The target is 7,8-dihydroneopterin aldolase from Bacteroidota.

Target sequence: MRFREGFFLFLAMINIALQGAEFFAYHGFYPEEQKIGCRFLVDVNVGFVPPGDLLEDNLSKTVDYERVYIITCEEMKQPRKLIETVGQAIIDRIKKKYPFVESIEVTIKKLTPPLSGKVAHSAVIINYKKS

Starting binder sequence: NIQQAIADAYESLPMTLFGKLIRGRLDVTAELIAAFKRKVEDMEAEAAKEGASQQAKNVAQQGKVLLELMKEKYRKSQ

Predicted structure:
Amino acid sequence: MRFREGFFLFLAMINIALQGAEFFAYHGFYPEEQKIGCRFLVDVNVGFVPPGDLLEDNLSKTVDYERVYIITCEEMKQPRKLIETVGQAIIDRIKKKYPFVESIEVTIKKLTPPLSGKVAHSAVIINYKKS
Amino acid sequence: NIQQAIADAYESLPMTLFGKLIRGRLDVTAELIAAFKRKVEDMEAEAAKEGASQQAKNVAQQGKVLLELMKEKYRKSQ
């Protein structure tokens, strides 16, 4: 339900999600990490107010999760020392492609991280919100 | 299926051993290298099977990298 202008208008927000995308990639602070590689799981959630009527069933009025996946794949192929850098790069490219988005959350889990003890995963979570 | 699940649950994944190695917290001996080489041979055999998963191939590649790193550290300590 919506209030008309002149009564407290609220905006519907849509989230498009890519969840549990699996990668074998070579990110890591230690040079040896960039040789051995590691498994990663990536989630990307993108929030936006649709710029048009969704009943038109038009791809140009939404965020295409296939495009989000392609961006994610490309950034995961570039080894970085910091996972934060990878997450920021994903965010920056989504913002450039879809300047109307209101929010982006990227979670990058490094599975079986190379710590001295057994840890199932470490994670970096990066949030963007449009001001 | 069951053998791999048991191995994952009870043996350190190559990554915890790797984590100890890169932080200088692993005592690398000739015995450890010999034992790990046998595990890498098993990983390579699994990866060489027709229809082997990408994960099996990745694990074998990781094992080989780790074995070489262990050998390098051992040489430097002699």

Every structure described here, and every gain, loss or lack of change, is a computational estimate rather than a measurement.

## Variant 1

Changing binder Ala9 to Leu, Thr16 to Ser and Leu69 to Lys is predicted to be strongly deleterious. In the parent sequence, Thr16 in helix 1 touches target Lys118, Leu69 in helix 3 touches target Glu32, and Ala9 has no steady partner. The variant cannot be placed reliably, so the responsible mutation is unclear.

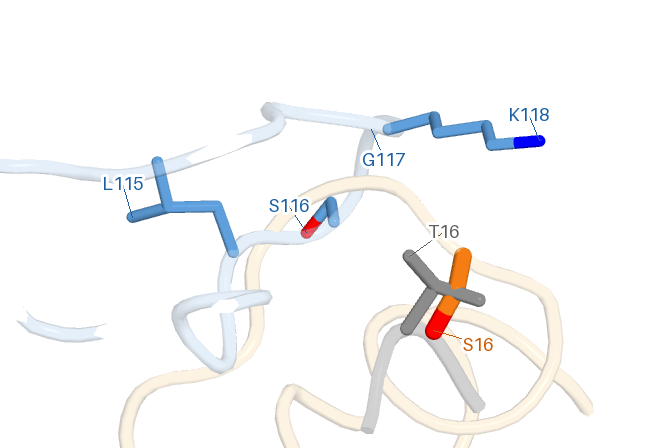
Thr16 to Ser, overlaid on the parent's pose near target Ser116 and Lys118, with the old side chain gray, the new one orange and target residues blue. Each close-up shows one of several predicted models, with close polar atoms joined by dashes; a bond that most other predictions lack is treated as absent in the text.

## Variant 2

With Phe18 to Gln, Lys20 to Ala, Ile22 to His and Gln62 to Leu, the binder comes out far behind in the prediction. Its position becomes uncertain. The parent's Phe18 lies against target Glu32, Glu33, Ile36 and Pro114, and Ile22 against target Tyr30 and Glu32, so polar replacements plausibly weaken a nonpolar patch.

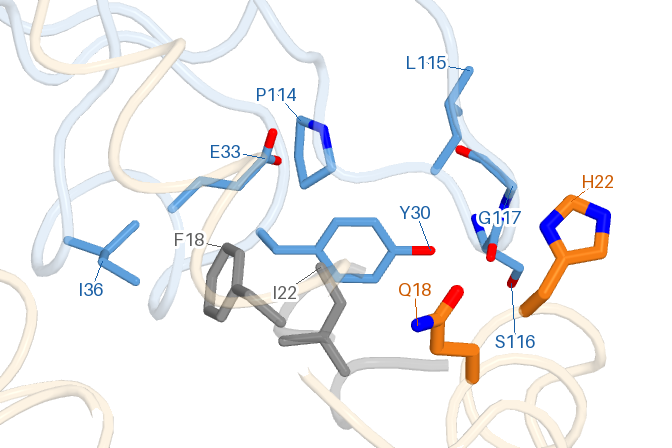
Ile22 to His and Phe18 to Gln, overlaid on the parent's pose near target Tyr30, Ile36 and Pro114.

## Variant 3

Ile22 to Leu, Arg23 to Gln, Gln62 to Phe and Leu66 to Met are together expected to hurt badly. No dependable complex emerges. Two hydrogen bonds to target backbone are at stake: binder Arg23 to Pro114, and binder Gln62 to Gly37. Glutamine has less reach than arginine, and a phenylalanine side chain cannot make such a bond.

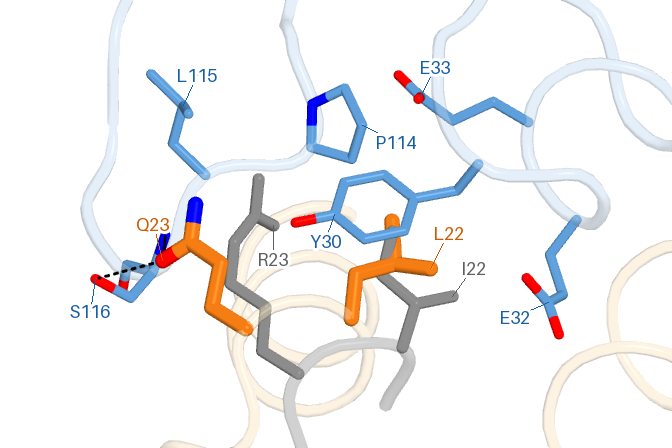
Ile22 to Leu and Arg23 to Gln near target Tyr30, Glu32 and Pro114.

## Variant 4

Combining Met15 to Trp, Arg23 to Met, Gln62 to Trp and Leu66 to Ile is far inferior by the score. The docking is unresolved. Met15 ordinarily sits against target Ile36 and Thr112, and Gln62 against target Phe24 and Ile36, so two tryptophans may crowd that shared surface.

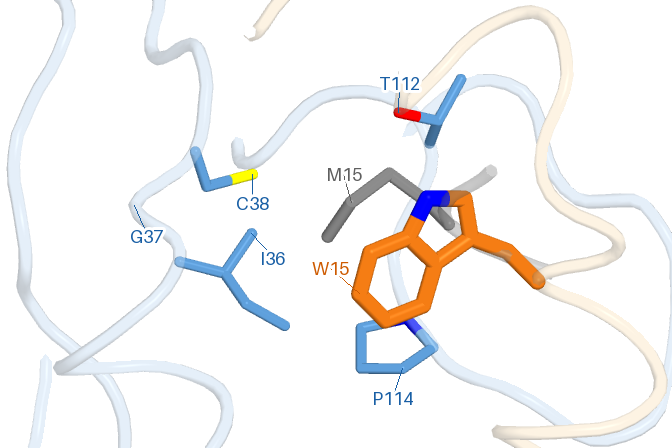
Met15 to Trp near target Ile36, Thr112 and Pro114.

## Variant 5

Arg23 to Phe, Arg25 to Gln, Leu66 to Glu and Leu69 to His leave the binder well behind in the prediction. It finds no convincing placement. Both arginines had hydrogen bonded to one target loop, Arg23 at Pro114 and Arg25 at Ser116, and replacing them may release that anchor.

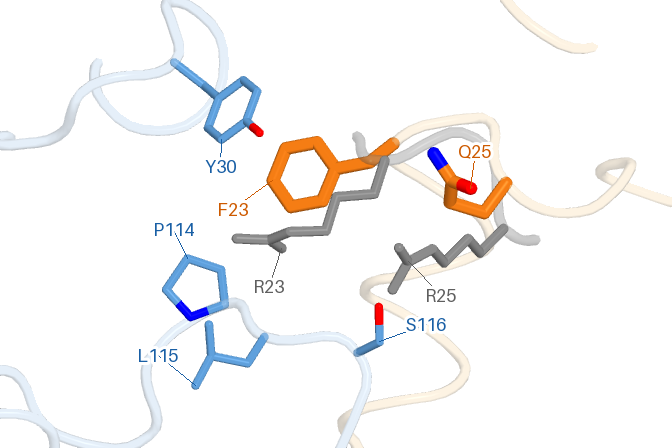
Arg23 to Phe and Arg25 to Gln, overlaid on the parent's pose near target Pro114 and Ser116.

## Variant 6

Pairing Arg23 to Asp with Arg25 to Ser is predicted to be highly deleterious. These two mutations suffice to make the pose unreliable, suggesting that at least one arginine matters. Aspartate is short and cannot donate a hydrogen bond to the target's Pro114 carbonyl.

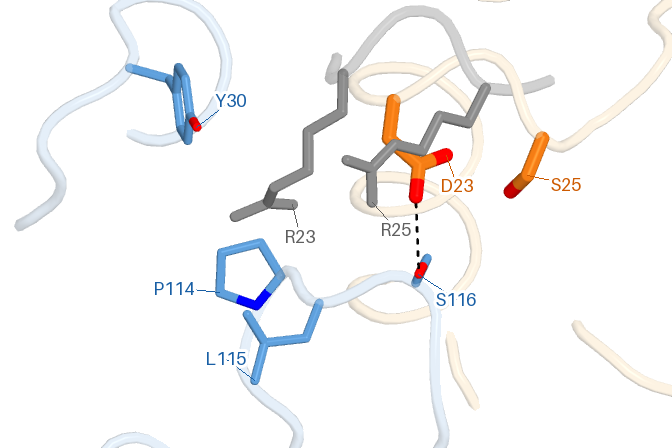
Arg23 to Asp and Arg25 to Ser near target Pro114, Leu115 and Ser116.

## Variant 7

Phe18 to Tyr, Gly19 to Tyr, Asn58 to Trp and Leu66 to Lys are expected to hurt considerably. The model cannot settle on an arrangement. Binder Gly19 grazes the target loop from Pro114 to Ser116, where a ring may not fit, though the other three mutations could also contribute.

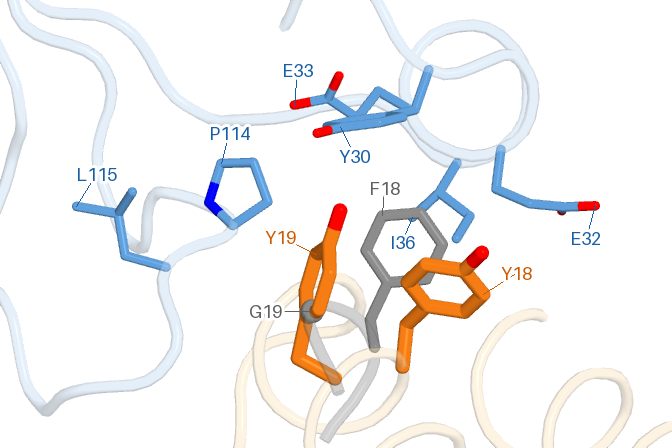
Phe18 to Tyr and Gly19 to Tyr near target Glu33, Ile36 and Pro114.

## Variant 8

The binder carrying Ala7 to Ile, Ile22 to Arg and Leu69 to Phe is markedly inferior by the score. Its orientation is uncertain. Arginine might seem suited to target Glu32, but Ile22 also rests against target Tyr30, and a compact hydrophobe may serve better there.

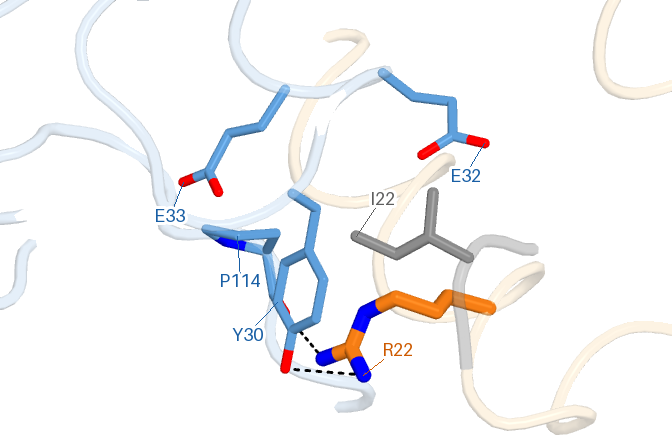
Ile22 to Arg near target Tyr30, Glu32 and Glu33.

## Variant 9

The prediction puts Leu13 to Lys, Arg23 to Ile, Gln62 to Met and Val65 to Ala far behind the parent. No trustworthy pose remains. Isoleucine cannot reproduce the Arg23 hydrogen bond, and alanine offers less surface than Val65 did to target Lys35 and Ile36; either could matter.

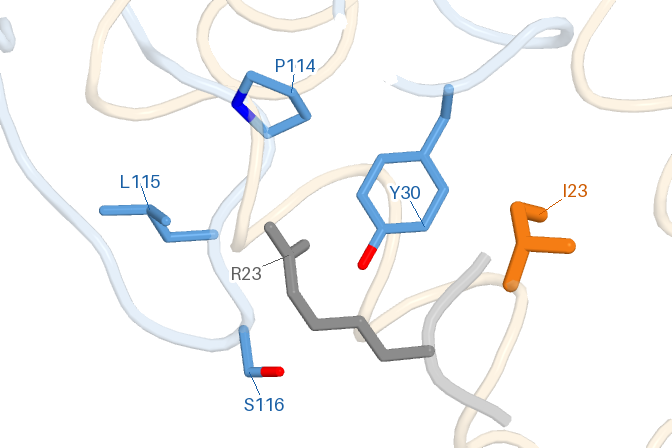
Arg23 to Ile, overlaid on the parent's pose near target Pro114 and Leu115.

## Variant 10

Met15 to Gln with Phe18 to His is predicted to be severely deleterious. The binding mode becomes indeterminate. Both original side chains contact target Ile36, and making them polar probably deprives it of a hydrophobic cover.

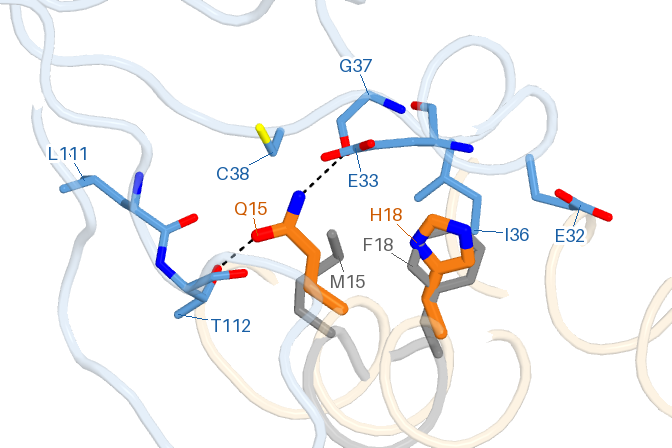
Met15 to Gln and Phe18 to His near target Glu33, Ile36 and Thr112.

## Variant 11

Tyr10 to Asp together with Val65 to Phe is expected to help. Tyr10 had no steady partner, whereas Asp10 forms a salt bridge with target Lys118. Phe65 keeps valine's contacts with target Lys35 and Ile36, and binder Ser12 gains one with target Thr112. The charge pair is an appealing explanation, but neither mutation is tested alone. This variant becomes the parent sequence.

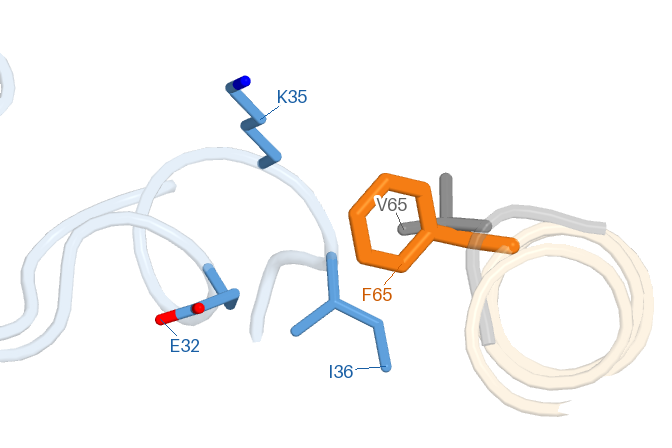
Val65 to Phe near target Glu32, Lys35 and Ile36.

## Variant 12

Gln62 to Met with Phe65 to Val is much inferior by the score. Met62 still meets target Phe24 and Ile36 but gives up the hydrogen bond to target Gly37. Val65 reaches only target Ile36, and Ser12 leaves target Thr112. These losses may add up, though their shares are unknown.

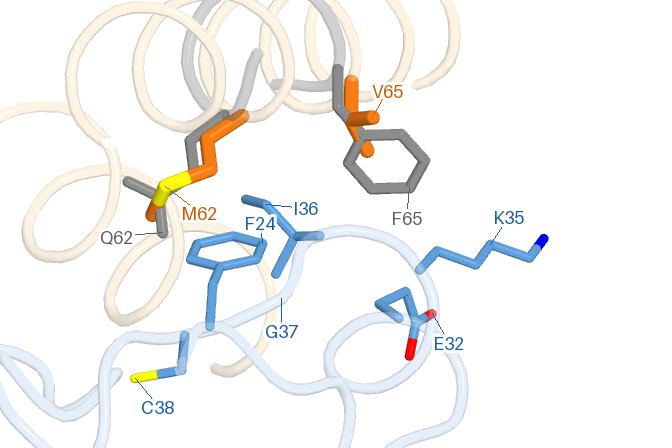
Gln62 to Met and Phe65 to Val near target Phe24, Ile36 and Gly37.

## Variant 13

Asp27 to Pro, Asn58 to Glu and Phe65 to Val come out ahead in the prediction. Glu58 preserves the contact with target Phe24 and adds a salt bridge to target Arg39, while binder Gln55 loses touch with that arginine. Binder Phe18 gains target Tyr30, and Leu69 gains target Ile36. Pro27, in a loop, has no steady contact. Val65 holds both target Lys35 and Ile36, so the ring appears dispensable. All three mutations carry forward.

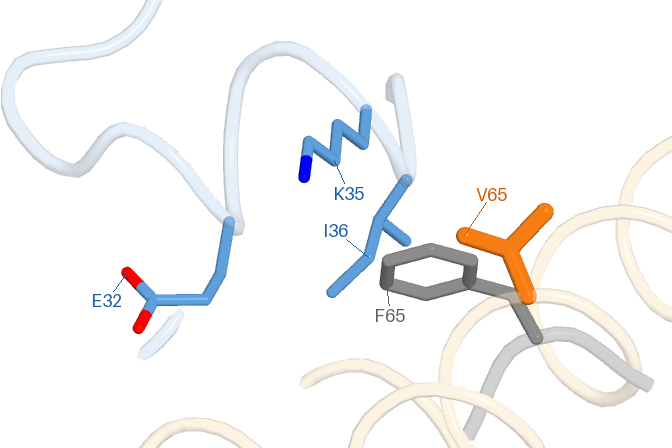
Phe65 to Val near target Glu32, Lys35 and Ile36.

## Variant 14

Leu21 to Phe, Glu41 to Lys and Gln62 to Met are predicted to be very deleterious. Positions 21 and 41 make no steady target contact, and Met62 again forfeits the bond to target Gly37. Binder Arg23 also loses its bond to target Pro114, and replaces Phe18 and Ile22 against target Tyr30, while Ile22 gains target Glu32. Losing both backbone bonds may be the problem.

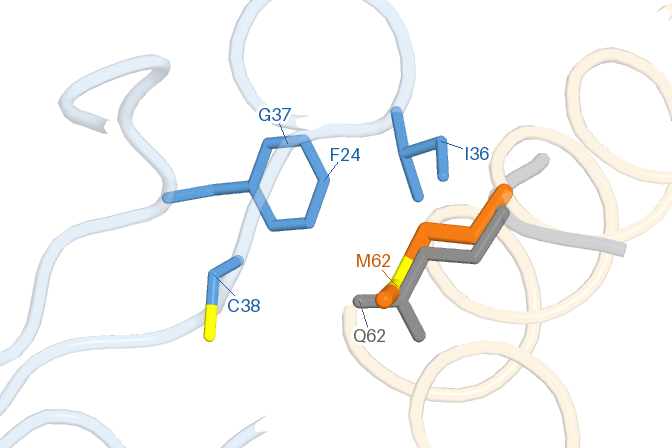
Gln62 to Met near target Phe24, Ile36 and Gly37.

## Variant 15

The combination of Pro14 to Thr, Leu21 to Phe, Gln62 to Met and Leu69 to Met is superior by the score. Met62 still lacks the bond to target Gly37, so that loss alone cannot explain the earlier setbacks. Met69 keeps target Glu32 and trades Ile36 for Lys35.

Thr14 and Phe21 have no steady partners, but removing proline may relax helix 1. There, Glu11 now touches target Thr112 and takes over the salt bridge to target Arg39 from Glu58, and Ile22 gains target Glu32. Ser12 and Phe18 let go of target Thr112 and Tyr30, respectively. No single mutation can be credited, and all four enter the parent sequence.

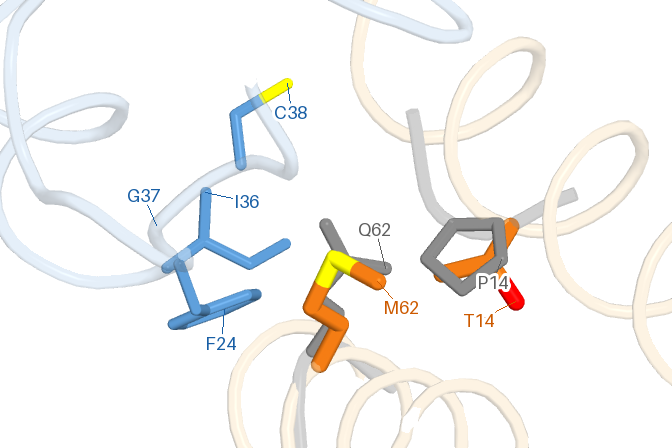
Gln62 to Met, from the variant that also has Pro14 to Thr, near target Phe24, Ile36 and Gly37.

## Variant 16

Glu58 to Lys plus Met62 to Phe is expected to hurt substantially. Both retain their target partners, while Met69 loses target Lys35 and Thr16 gains target Gly117. These small shifts explain little. Repulsion between Lys58 and target Arg39, or a poorly fitting ring at 62, is possible.

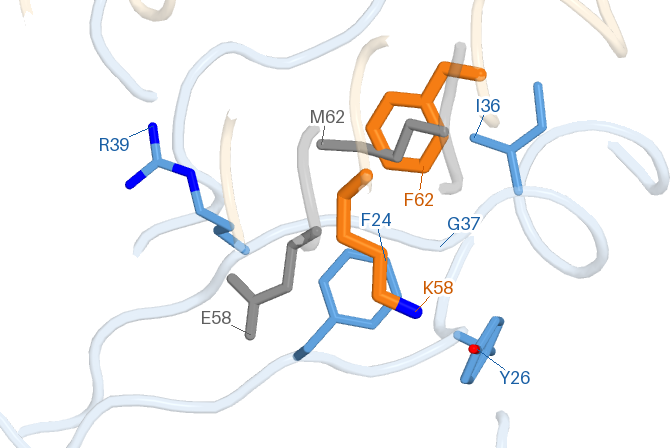
Met62 to Phe and Glu58 to Lys near target Phe24, Ile36 and Arg39.

## Variant 17

With Glu11 to Lys, Gly19 to Ala and Ile22 to Val, the binder falls far behind in the prediction. Lys11 loses target Arg39 and only brushes target Thr112, although Glu58 resumes its salt bridge. Val22 keeps isoleucine's partners. Ala19 presses against target Pro114, while Met15 loses that proline and Gln55 loses target Arg39. The charge reversal and the added methyl at 19 are both plausible causes.

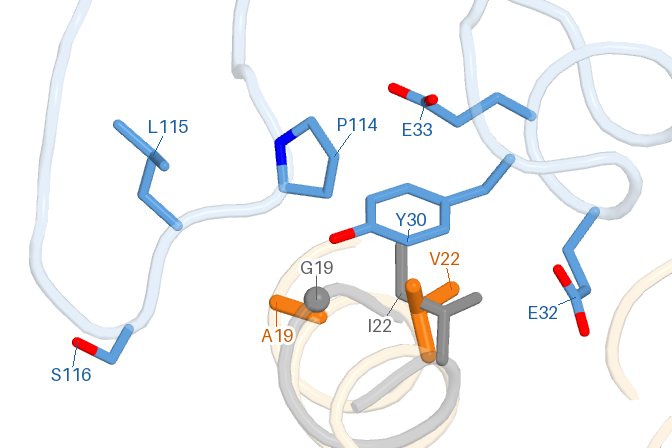
Ile22 to Val and Gly19 to Ala near target Tyr30, Glu32 and Pro114.

## Variant 18

Ser12 to Asp, Thr16 to Asn, Gly19 to Val and Met62 to Tyr prove greatly inferior by the score. The complex is no longer well defined. The first three positions had only skimmed the target's Thr112 to Lys118 loop, so larger side chains may collide with it. Tyr62 may also crowd target Phe24 and Ile36.

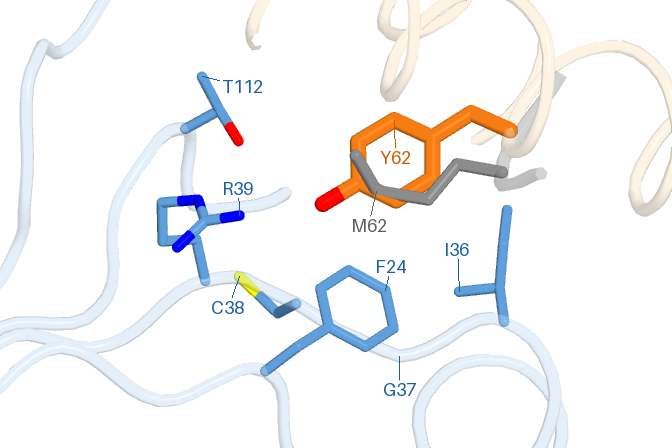
Met62 to Tyr near target Phe24, Ile36 and Arg39.

## What the predictions favor

Variant 15 is the best design overall, predicted to be far superior to the start, with a confidently modelled interface.

Final binder sequence: NIQQAIADADESLTMTLFGKFIRGRLPVTAELIAAFKRKVEDMEAEAAKEGASQQAKEVAQMGKVLLEMMKEKYRKSQ

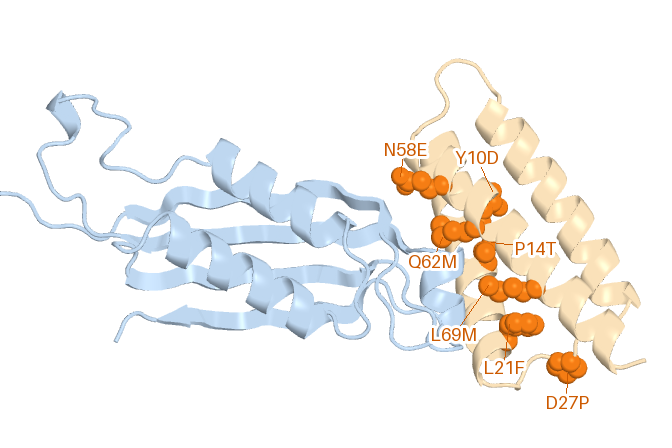
The whole final complex, with the target pale blue, the binder pale orange and side chains that differ from the start as orange spheres.

The predictions favor a hydrophobic center, with binder Phe18, Met62 and Val65 around target Ile36, Met15 against target Thr112 and Pro114, Ile22 against target Tyr30, and Met69 along target Glu32 and Lys35. At the edges, they favor long polar side chains: Arg23 bonding to the target's Pro114 backbone, Gln61 bonding to target Tyr26, and an acid, Glu11 or Glu58, pairing with target Arg39. Position 62 accommodates glutamine or, in a suitable background, methionine.

Because mutations come in groups, the cautions are inferences. The predictions argue against polar residues at binder positions 15, 18 and 22, replacing Arg23, enlarging Gly19, aromatic rings at 62, and lysine at 11 or 58 near the target's Arg39.